# Which nanobody mutations suit a 4'-phosphopantetheinyl transferase superfamily protein?

The target is a 4'-phosphopantetheinyl transferase superfamily protein from Flavobacteriaceae.

Target sequence: MIGNDIVDLNYAAKHSPYSNSKRYQRFLDKVFTKKEQLLIFNAEDKHQMVWLLWSMKEAAYKVNVQQFGKQFYNPKRIDCKLLNDKKGQVIIDENLYFTESIITDDFSHSIATLEGETDFKSEWFKVEKLDYKTQSKMLKYSFLKLISETKGFNIQTLSIKKTEVGIPKLFNESKKLCIDFSLSHCGEFSGFVF

Starting nanobody, numbered sequentially from its first residue: QVQLVESGGGSVQAGGSLRLSCAASGRTSSIWAMAWFRQAPGKERENVAVIFGGGDITYYAESVKGRFTISRDNAKNTVYLQMNSLKPEDTAVYYCAAKTGISGDILDYRNYDYWGQGTQVTVSS

Folding the sequences together gives this model.
């Protein structure tokens, strides 16, 4: 089981309530624990820290939904801990998840797994803003191309279908494959992992 | 292990049309994206258009939207750039490029692995 989340930091800056300090504090209070808010306050780049922690929560949440088949909307149930600038842990109730993140001036990409030091292949790419539907097609094509080359499939026989709870599954013709993966896009950035 | 050969450049008056071709050979199955770039004298090489997949996913630079069309003939392993309503500003050397790695900014010419020789397009006023 694996999850990811990519955040376009420029897109996030435009859509964040930074211009209103009361709205910004309400956002922090709704999403982040007191301990996480201290991490944000003490960071050199507070914007980058906000979206690093957010991407860790979203990536781990995807793994949790894959485990239990149930969705929930309470970001404060998702408790993040940074081990260093690339690695972290996330706790959801009694469940522990491990994260690895790439953070730049332009994006944050976090990957979550059930076990630390898990082998995975991740990629990210950027293209100037396209409509949402076209960007989703590019992301799926890019994932299917890399997995077909890596695993020896014919890309023309691969497809992605979602479960009732929205979990994507990979098929070769009519057969479901036992391959864990996750896809994410935000603004001009796309990322996947498997 | 990929070779790209461009053709179809030339001189045309403003408002005219040209069609550029890029024939790909070698390990063409490894190509993730194909693109056209152009370089005017004294300027940096810039993206014009990108094509993905079987040809149903395209991107265009803002300066060429509605005037240029990128397309692909899979049987011939050839990518085309149809250039309509040409302007003197379109005068440049046009390059076909192929990208095999899936990472980075696809509009950045430094992320492309294989290049054609370039073909001159001159638009007179």
């Amino acid at each position: 089981m694996i999850g990811n989340d990519i955040v376009d930091l420029n897109y996030a800056a435009k859509h964040s309530p930074y211009s209103n300090s009361k709205r910004y504090q309400r956002f922090l209070d709704k999403v982040f624990t007191k301990k996480e808010q201290l991490l944000i306050f003490n960071a050199e780049d507070k914007h980058q820290m906000v979206w690093l922690l957010w991407s860790m929560k979203e990536a781990a949440y995807k793994v949790n939904v894959q485990q239990f088949g149930k969705q929930f909307y309470n970001p404060k149930r998702i408790d993040c801990k940074l081990l260093n600038d690339k690695k972290g842990q996330v706790i959801i109730d009694e469940n522990l998840y491990f994260t690895e993140s790439i953070i730049t001036d332009d994006f944050s990409h976090s990957i979550a797994t059930l076990e630390g030091e898990t082998d995975f292949k991740s990629e990210w790419f950027k293209v100037e803003k396209l409509d949402y539907k076209t960007q989703s097609k590019m992301l799926k094509y890019s994932f299917l191309k890399l997995i077909s080359e890596t695993k020896g499939f014919n890309i023309q026989t691969l497809s992605i279908k979602k479960t009732e709870v929205g979990i994507p599954k990979l098929f070769n013709e009519s057969k479901k494959l036992c391959i864990d993966f996750s896809l994410s896009h935000c603004g001009e950035f796309s990322g996947f992992v498997f | 292990q990929v070779q790209l050969v461009e053709s179809g450049g030339g001189s045309v008056q403003a408002g005219g049309s040209l069609r550029l071709s890029c024939a790909a050979s070698g390990r063409t199955s490894s190509i993730w994206a194909m693109a056209w770039f152009r370089q005017a004298p004294g300027k940096e090489r810039e993206n014009v258009a990108v094509i993905f997949g079987g040809g149903d996913i395209t991107y265009y630079a803002e300066s060429v939207k509605g005037r240029f069309t990128i397309s692909r003939d899979n049987a011939k392993n050839t990518v085309y750039l149809q250039m309509n309503s040409l302007k003197p500003e379109d005068t440049a050397v046009y390059y076909c490029a192929a990208k095999t790695g899936i990472s980075g900014d696809i509009l950045d010419y430094r992320n492309y692995d294989y290049w054609g020789q370039g073909t001159q397009v001159t638009v007179s006023s």

Every structure and every binding effect below was computed, the effects from how a structure prediction model rates the interface; nothing was measured in a lab.

## 1. I57L and G104L

Ile57, in CDR2, sits against the target's Lys137 and Met138. Gly104, in CDR3, pairs backbone to backbone with the target's Trp124 and Lys126. Both become leucine here.

The short version for I57L plus G104L: likely much worse binding. The running best remains the starting design. The model can't settle on a placement for this mutant, so there are no new contacts to read. Ile to Leu is a mild change, so the likelier problem is a bulky side chain where glycine had none, though the pair doesn't prove it.

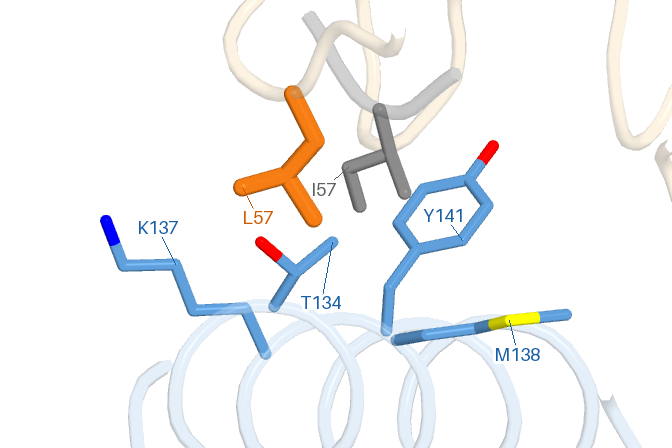
Close-up of I57L, old side chain gray and new one orange, with target residues Thr134, Lys137, Met138 and Tyr141 in blue. Here and below, any dashes link polar atoms that lie close in one sampled model; some don't hold up in repeat predictions, and the text doesn't count them.

## 2. I31D, Y59I and L107A

Ile31 (CDR1) lies at the edge of the target's Tyr141 and Lys145. Tyr59 (CDR2) rests on the target's Val127 and Glu128, and Leu107 (CDR3) also touches Glu128.

Swap in all three and the binder is predicted to end up a much weaker binder, so the running best is unchanged. Asp31 does gain a hydrogen bond to Tyr141 and contact with Lys145, and Ile59 reaches Val127, Leu130 and Met138. But Ala107 touches nothing steadily, and the binder's Asp105 now sits close to Glu128. Two negative charges facing each other may be part of the cost.

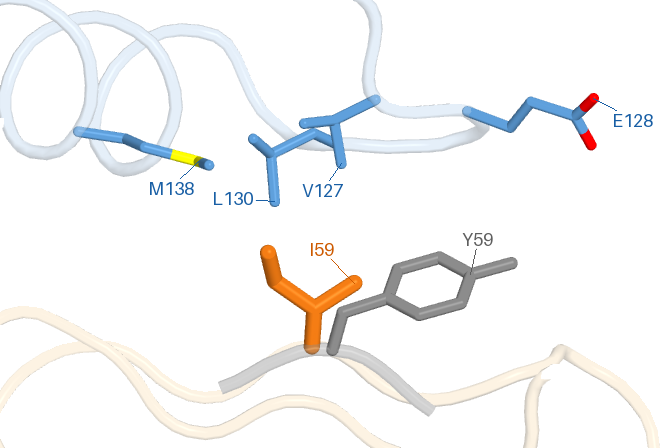
Close-up of Y59I with target residues Val127, Glu128, Leu130 and Met138.

## 3. S30D, I102L and G104R

Ser30 (CDR1) only grazes the target's Lys145 and Glu149. Ile102 (CDR3) rests on the target's Ser142 and Phe192, and Gly104 makes its backbone pairing with Trp124 and Lys126.

Record for S30D, I102L and G104R. Predicted outcome: loss of affinity, and the running best stands. Leu102 adds contact with Glu123, but Asp30 has no steady partner. Arg104 lies on Trp124 and keeps only the Lys126 backbone bond. Elsewhere, the binder's Asp105 loses its salt bridge to Lys126, and its Trp32 loses Phe125 and a hydrogen bond to Ser142. A new positive charge beside Asp105 and Lys126 plausibly disturbs that salt bridge.

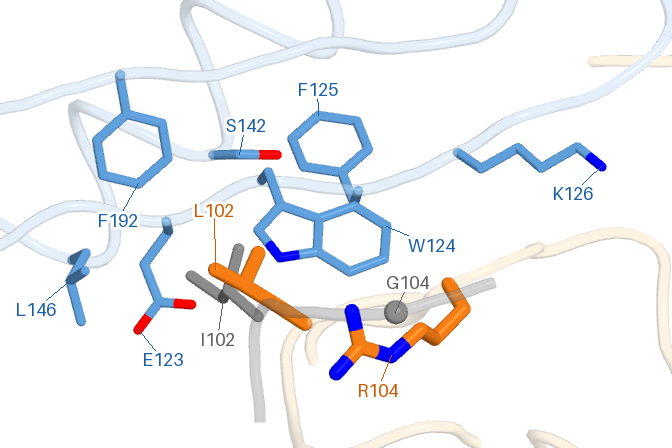
Close-up of I102L and G104R with target residues Glu123, Trp124, Phe125, Lys126, Ser142, Leu146 and Phe192.

## 4. W32Y and I57F

Trp32 (CDR1) covers the target's Phe125, Tyr141, Ser142 and Lys145, with a hydrogen bond to Ser142. Ile57 contacts Lys137 and Met138.

Consequence of W32Y with I57F: weakened binding, as modelled. The running best stays put. Tyr32 keeps everything except Phe125, while Phe57 spreads onto Thr134 and Tyr141 as well as its old partners. The binder's Tyr59 lets go of Val127. The larger ring at 57 gains contacts without a predicted benefit, perhaps because its bulk displaces neighbors.

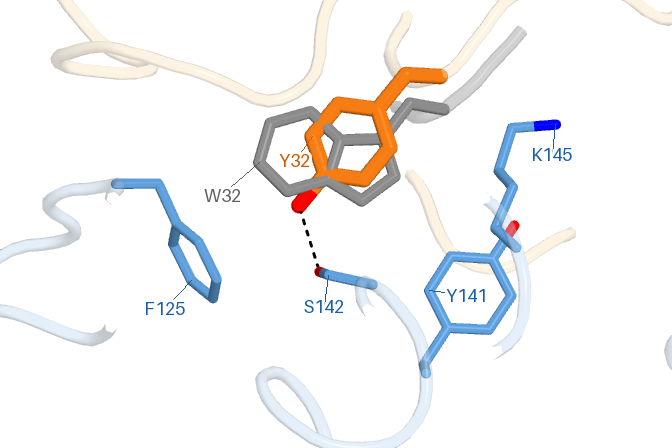
Close-up of W32Y with target residues Phe125, Tyr141, Ser142 and Lys145.

## 5. G104W and D105W

Gly104 holds the backbone pairing with Trp124 and Lys126. Next to it, Asp105 forms a salt bridge with the target's Lys126.

The short version for G104W plus D105W: likely much worse binding, with no change to the running best. Again the model finds no placement it trusts. The mutant swaps a residue with no side chain and a negative charge for two large rings, so crowding and the lost charge partner for Lys126 are both reasonable suspects. The two can't be separated here.

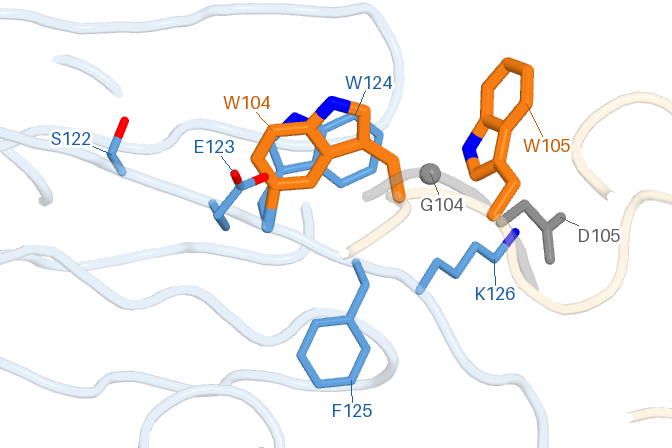
Close-up of G104W and D105W with target residues Ser122, Glu123, Trp124, Phe125 and Lys126.

## 6. S29E, G101R and S103N

Ser29 (CDR1) makes a hydrogen bond to the target's Lys145 through its own backbone. In CDR3, Gly101 has no steady contact, and Ser103 only brushes Glu123, Trp124 and Phe125.

Swap in these three and the binder is predicted to end up a stronger binder. This mutant becomes the running best. The direct contacts hardly move: Glu29 keeps the backbone bond, Arg101 still touches nothing steadily, and Asn103 sits much as the serine did. The binder's Ile102 gains contact with Lys145. Added charges of opposite sign to nearby target residues may help at longer range, but the contacts don't show which mutation matters.

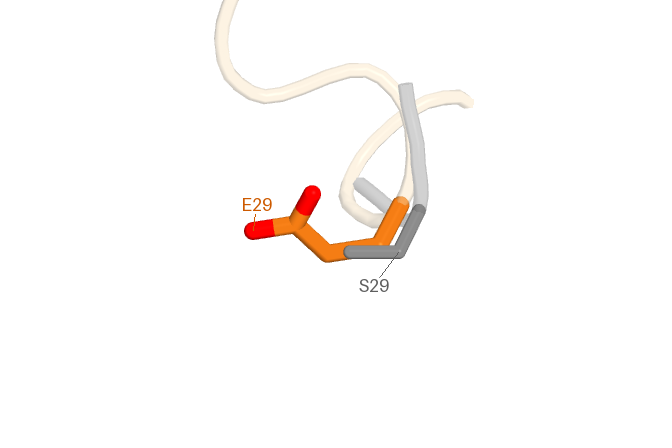
Close-up of S29E, with no target residue near enough to be drawn.

## 7. F52E, D56E and D105S

Phe52 (CDR2) sits on the target's Met138, Asp56 (CDR2) grazes Lys137, and Asp105 holds its salt bridge with Lys126.

Record for F52E, D56E and D105S. Predicted outcome: large loss of affinity, so the running best is kept. No reliable placement comes out. D56E preserves the charge, which makes it the least suspicious of the three. F52E puts a charge against greasy Met138, and D105S removes the partner of Lys126; either could hurt.

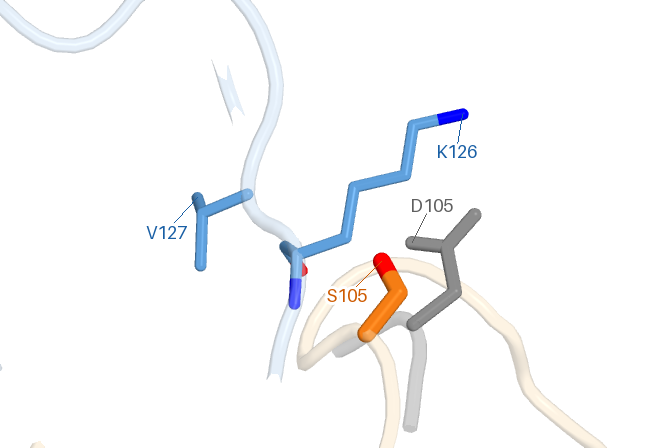
Close-up of D105S, laid onto the earlier design's pose, with target residues Lys126 and Val127.

## 8. G104V and I106P

Gly104 still pairs with Trp124 and Lys126. Ile106 (CDR3) has its own backbone pairing with Lys126 and rests on the target's Val127.

Consequence of G104V with I106P: strongly weakened binding, by prediction. The running best doesn't change, and the model has no dependable pose for the mutant. Proline lacks the backbone N–H that other residues can use for hydrogen bonding, so it is a poor fit for a stretch held by backbone pairing. Valine at 104 may add to the trouble.

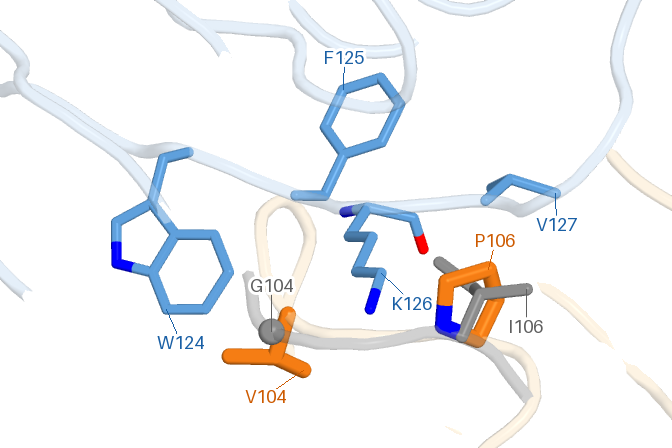
Close-up of I106P and G104V, laid onto the earlier design's pose, with target residues Trp124, Phe125, Lys126 and Val127.

## 9. S30E, G53M and L107K

Ser30 skims Lys145 and Glu149, Gly53 (CDR2) skims Tyr141, and Leu107 lies against Glu128.

The short version for S30E, G53M and L107K: likely worse binding. The running best holds. On paper the contacts look improved: Lys107 forms a salt bridge with Glu128, and the binder's Gly54 gains a backbone hydrogen bond to Tyr141. Glu30 and Met53 still only skim the target. The contacts don't explain the drop; a visible salt bridge is no guarantee of a better prediction.

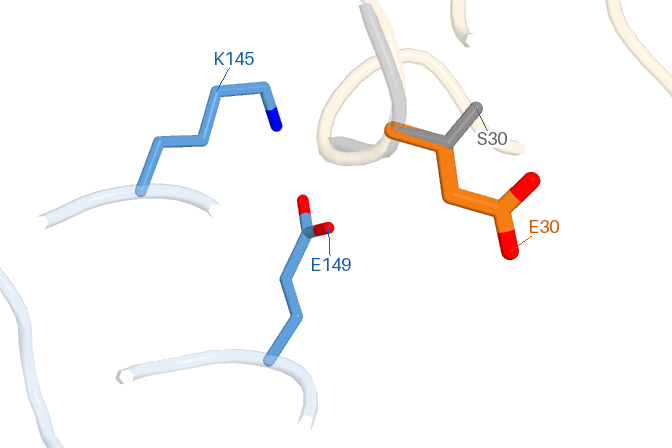
Close-up of S30E with target residues Lys145 and Glu149.

## 10. E29T, S30T and I102L

Glu29 bonds to Lys145 through its backbone, and Ser30 grazes Lys145 and Glu149. Ile102 now touches Ser142, Lys145, Leu146 and Phe192.

Swap in the trio and the binder is expected to end up a weaker binder, leaving the running best in place. Thr29 keeps the backbone bond and Thr30 has no steady contact. Leu102 trades Lys145 and Leu146 for Glu123 and Phe125. The binder's Trp32 loses Phe125, Tyr141 and its Ser142 hydrogen bond, while Asp105 comes up against Glu128. Losing the negative charge at 29, near Lys145, may also count.

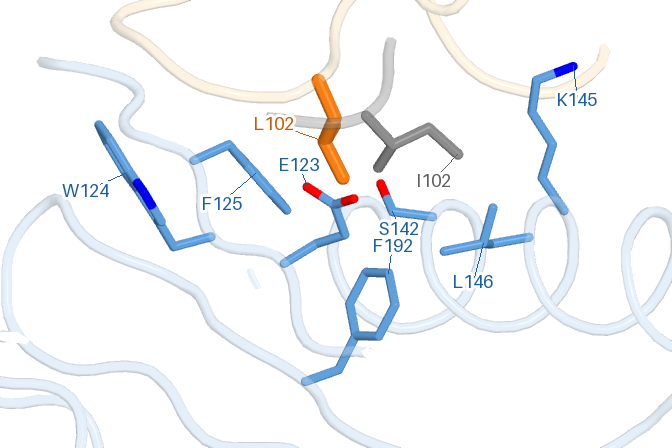
Close-up of I102L with target residues Glu123, Trp124, Phe125, Ser142, Lys145, Leu146 and Phe192.

## 11. E29S and L107S

Glu29 has that same backbone bond to Lys145, and Leu107 rests on Glu128.

Record for E29S and L107S. Predicted outcome: no real change in affinity. The mutant isn't carried forward. Ser29 retains the backbone bond, while Ser107 loses steady contact with the target. Leucine's touch on Glu128 was probably worth little, since a greasy side chain has small use for a charged one.

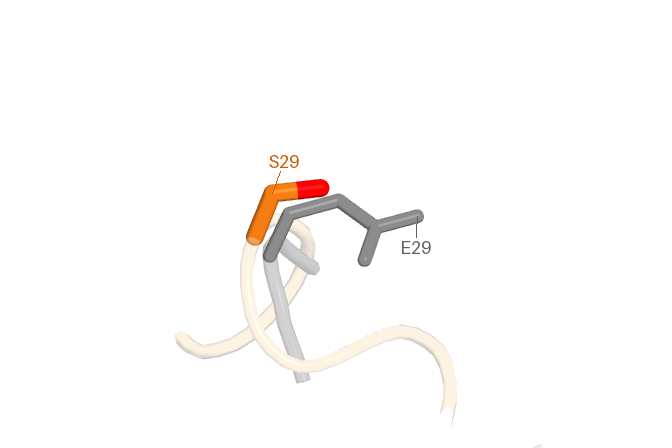
Close-up of E29S, with no target residue near enough to be drawn.

## 12. E29S, L107G and N111S

Glu29 and Leu107 start with the contacts just described. Asn111, further along CDR3, has no steady contact.

Consequence of E29S, L107G and N111S: weakened binding, according to the model. The running best stays. The binder shifts on the target: Ile102 moves off Ser142 and onto Phe125 and Met138, Asn103 meets Phe125, and Trp32 loses Phe125 and its Ser142 bond. Ser29 keeps its backbone bond; Gly107 and Ser111 touch nothing steadily. Glycine's extra flexibility may loosen the loop.

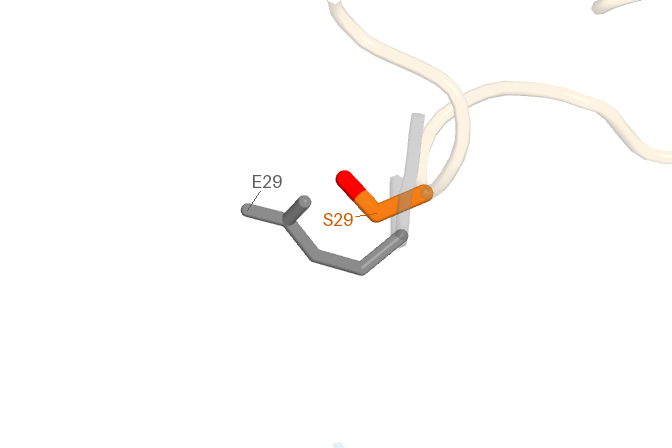
Close-up of E29S, with no target residue near enough to be drawn.

## 13. I31L

This is a single mutation. Ile31, in CDR1, makes a backbone hydrogen bond to the target's Lys145.

The short version for I31L: likely better binding. It joins the running best. Leu31 keeps the backbone bond, and the binder's Ile57 picks up contact with Tyr141. The gain belongs to this mutation alone, but the two side chains are equally greasy and the contacts explain little beyond a small resettling.

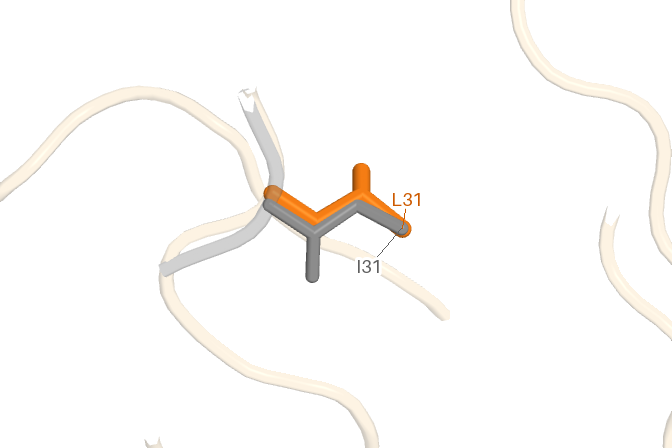
Close-up of I31L, with no target residue near enough to be drawn.

## 14. I57R and I102D

Ile57 now touches Lys137, Met138 and Tyr141. Ile102 touches Ser142, Lys145, Leu146 and Phe192.

Swap in both and the binder is predicted to end up a far weaker binder; the running best is untouched. The model offers no trustworthy pose. Both mutations put a charge where a greasy side chain met largely greasy surface, and Arg57 would also face the like charge of Lys137.

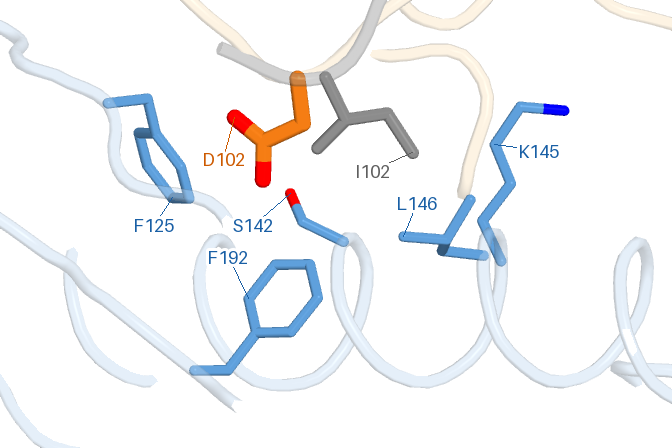
Close-up of I102D, laid onto the earlier design's pose, with target residues Phe125, Ser142, Lys145, Leu146 and Phe192.

## 15. W32S and L107N

Trp32 covers Phe125, Tyr141, Ser142 and Lys145 and hydrogen-bonds to Ser142. Leu107 touches Val127 and Glu128.

Record for W32S and L107N. Predicted outcome: gain of affinity, and a new running best. Ser32 merely grazes Tyr141 and Lys145. Asn107 uses its side chain to hydrogen-bond the backbone of Glu128. Arg101 now forms a salt bridge with Glu123, and Ile102 gains Phe125 and Tyr141 while leaving Lys145 and Leu146. Leu31 loses its backbone bond. A smaller residue at 32 may make room for Ile102, but the credit is shared with L107N.

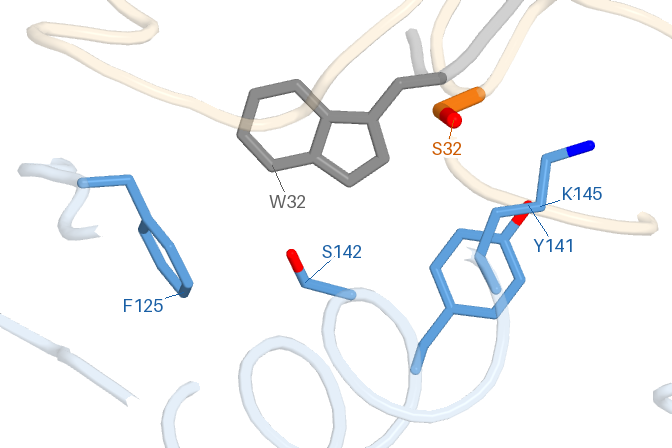
Close-up of W32S with target residues Phe125, Tyr141, Ser142 and Lys145.

## 16. I106Y

Another single mutation. Ile106 lies on Phe125, Val127 and Met138 and pairs by backbone with Lys126.

Consequence of I106Y: weakened binding, as predicted. The running best is retained. Tyr106 keeps all those contacts, but around it Arg101 loses its salt bridge to Glu123, and Ile102 swaps Phe125 and Tyr141 for Leu146 and Phe192. Leu31 regains its backbone bond to Lys145. The bigger side chain probably pushes the rest of the loop out of place.

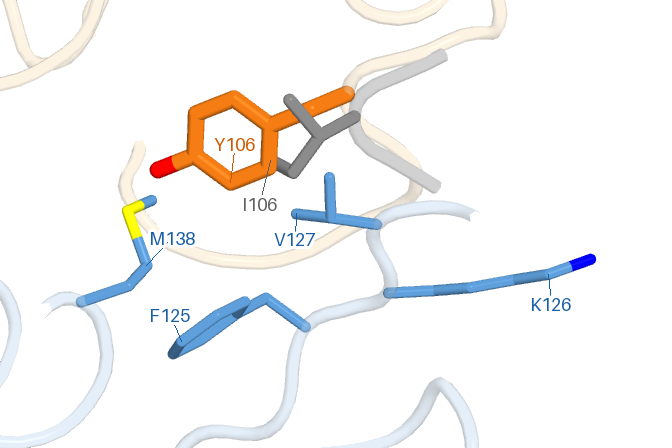
Close-up of I106Y with target residues Phe125, Lys126, Val127 and Met138.

## The best design

The overall best is the mutant from section 15, which carries S29E, I31L, W32S, G101R, S103N and L107N. It is predicted to bind far better than the starting design.

Final sequence: QVQLVESGGGSVQAGGSLRLSCAASGRTESLSAMAWFRQAPGKERENVAVIFGGGDITYYAESVKGRFTISRDNAKNTVYLQMNSLKPEDTAVYYCAAKTRINGDINDYRNYDYWGQGTQVTVSS

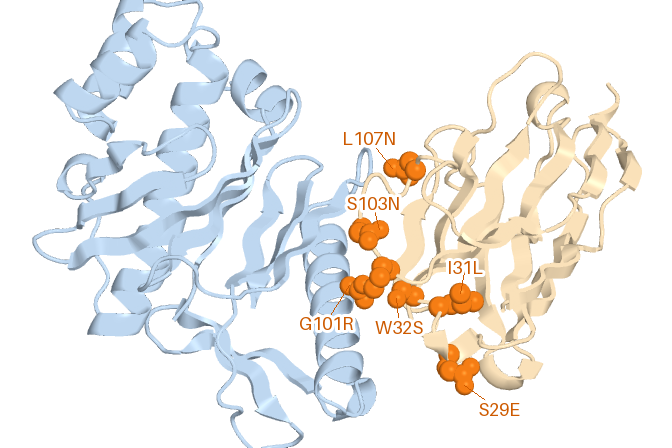
The whole final complex, target pale blue and binder pale orange, with side chains that differ from the start as orange spheres.

## What this target wants from a binder

The predictions favor a CDR3 that pairs by backbone with the target's Trp124 and Lys126. Keep Gly104: Leu, Arg, Trp and Val all appear only in losing mutants, though always with company. Keep Ile106, greasy and no larger; tyrosine alone costs affinity. Asp105 suits Lys126, and both mutants that replace it fare much worse, again alongside other changes.

Greasy side chains belong at 52, 57 and 102, facing Met138, Tyr141 and Phe125. Charges there appear only in badly failing mutants, and neither Leu nor Phe at 57, nor Leu at 102, comes out ahead in combination.

At 107, a short polar side chain that can reach the backbone of Glu128 looks best. Asparagine is in the winning pair, serine in a neutral one, and lysine in a loser despite its salt bridge. Arg101 can pair with Glu123. Leu31 is the one clean single gain, while Ser32 seems to work better than a large ring, at least alongside Asn107.

Avoid bulk at 104, proline at 106, and charge against the greasy patch.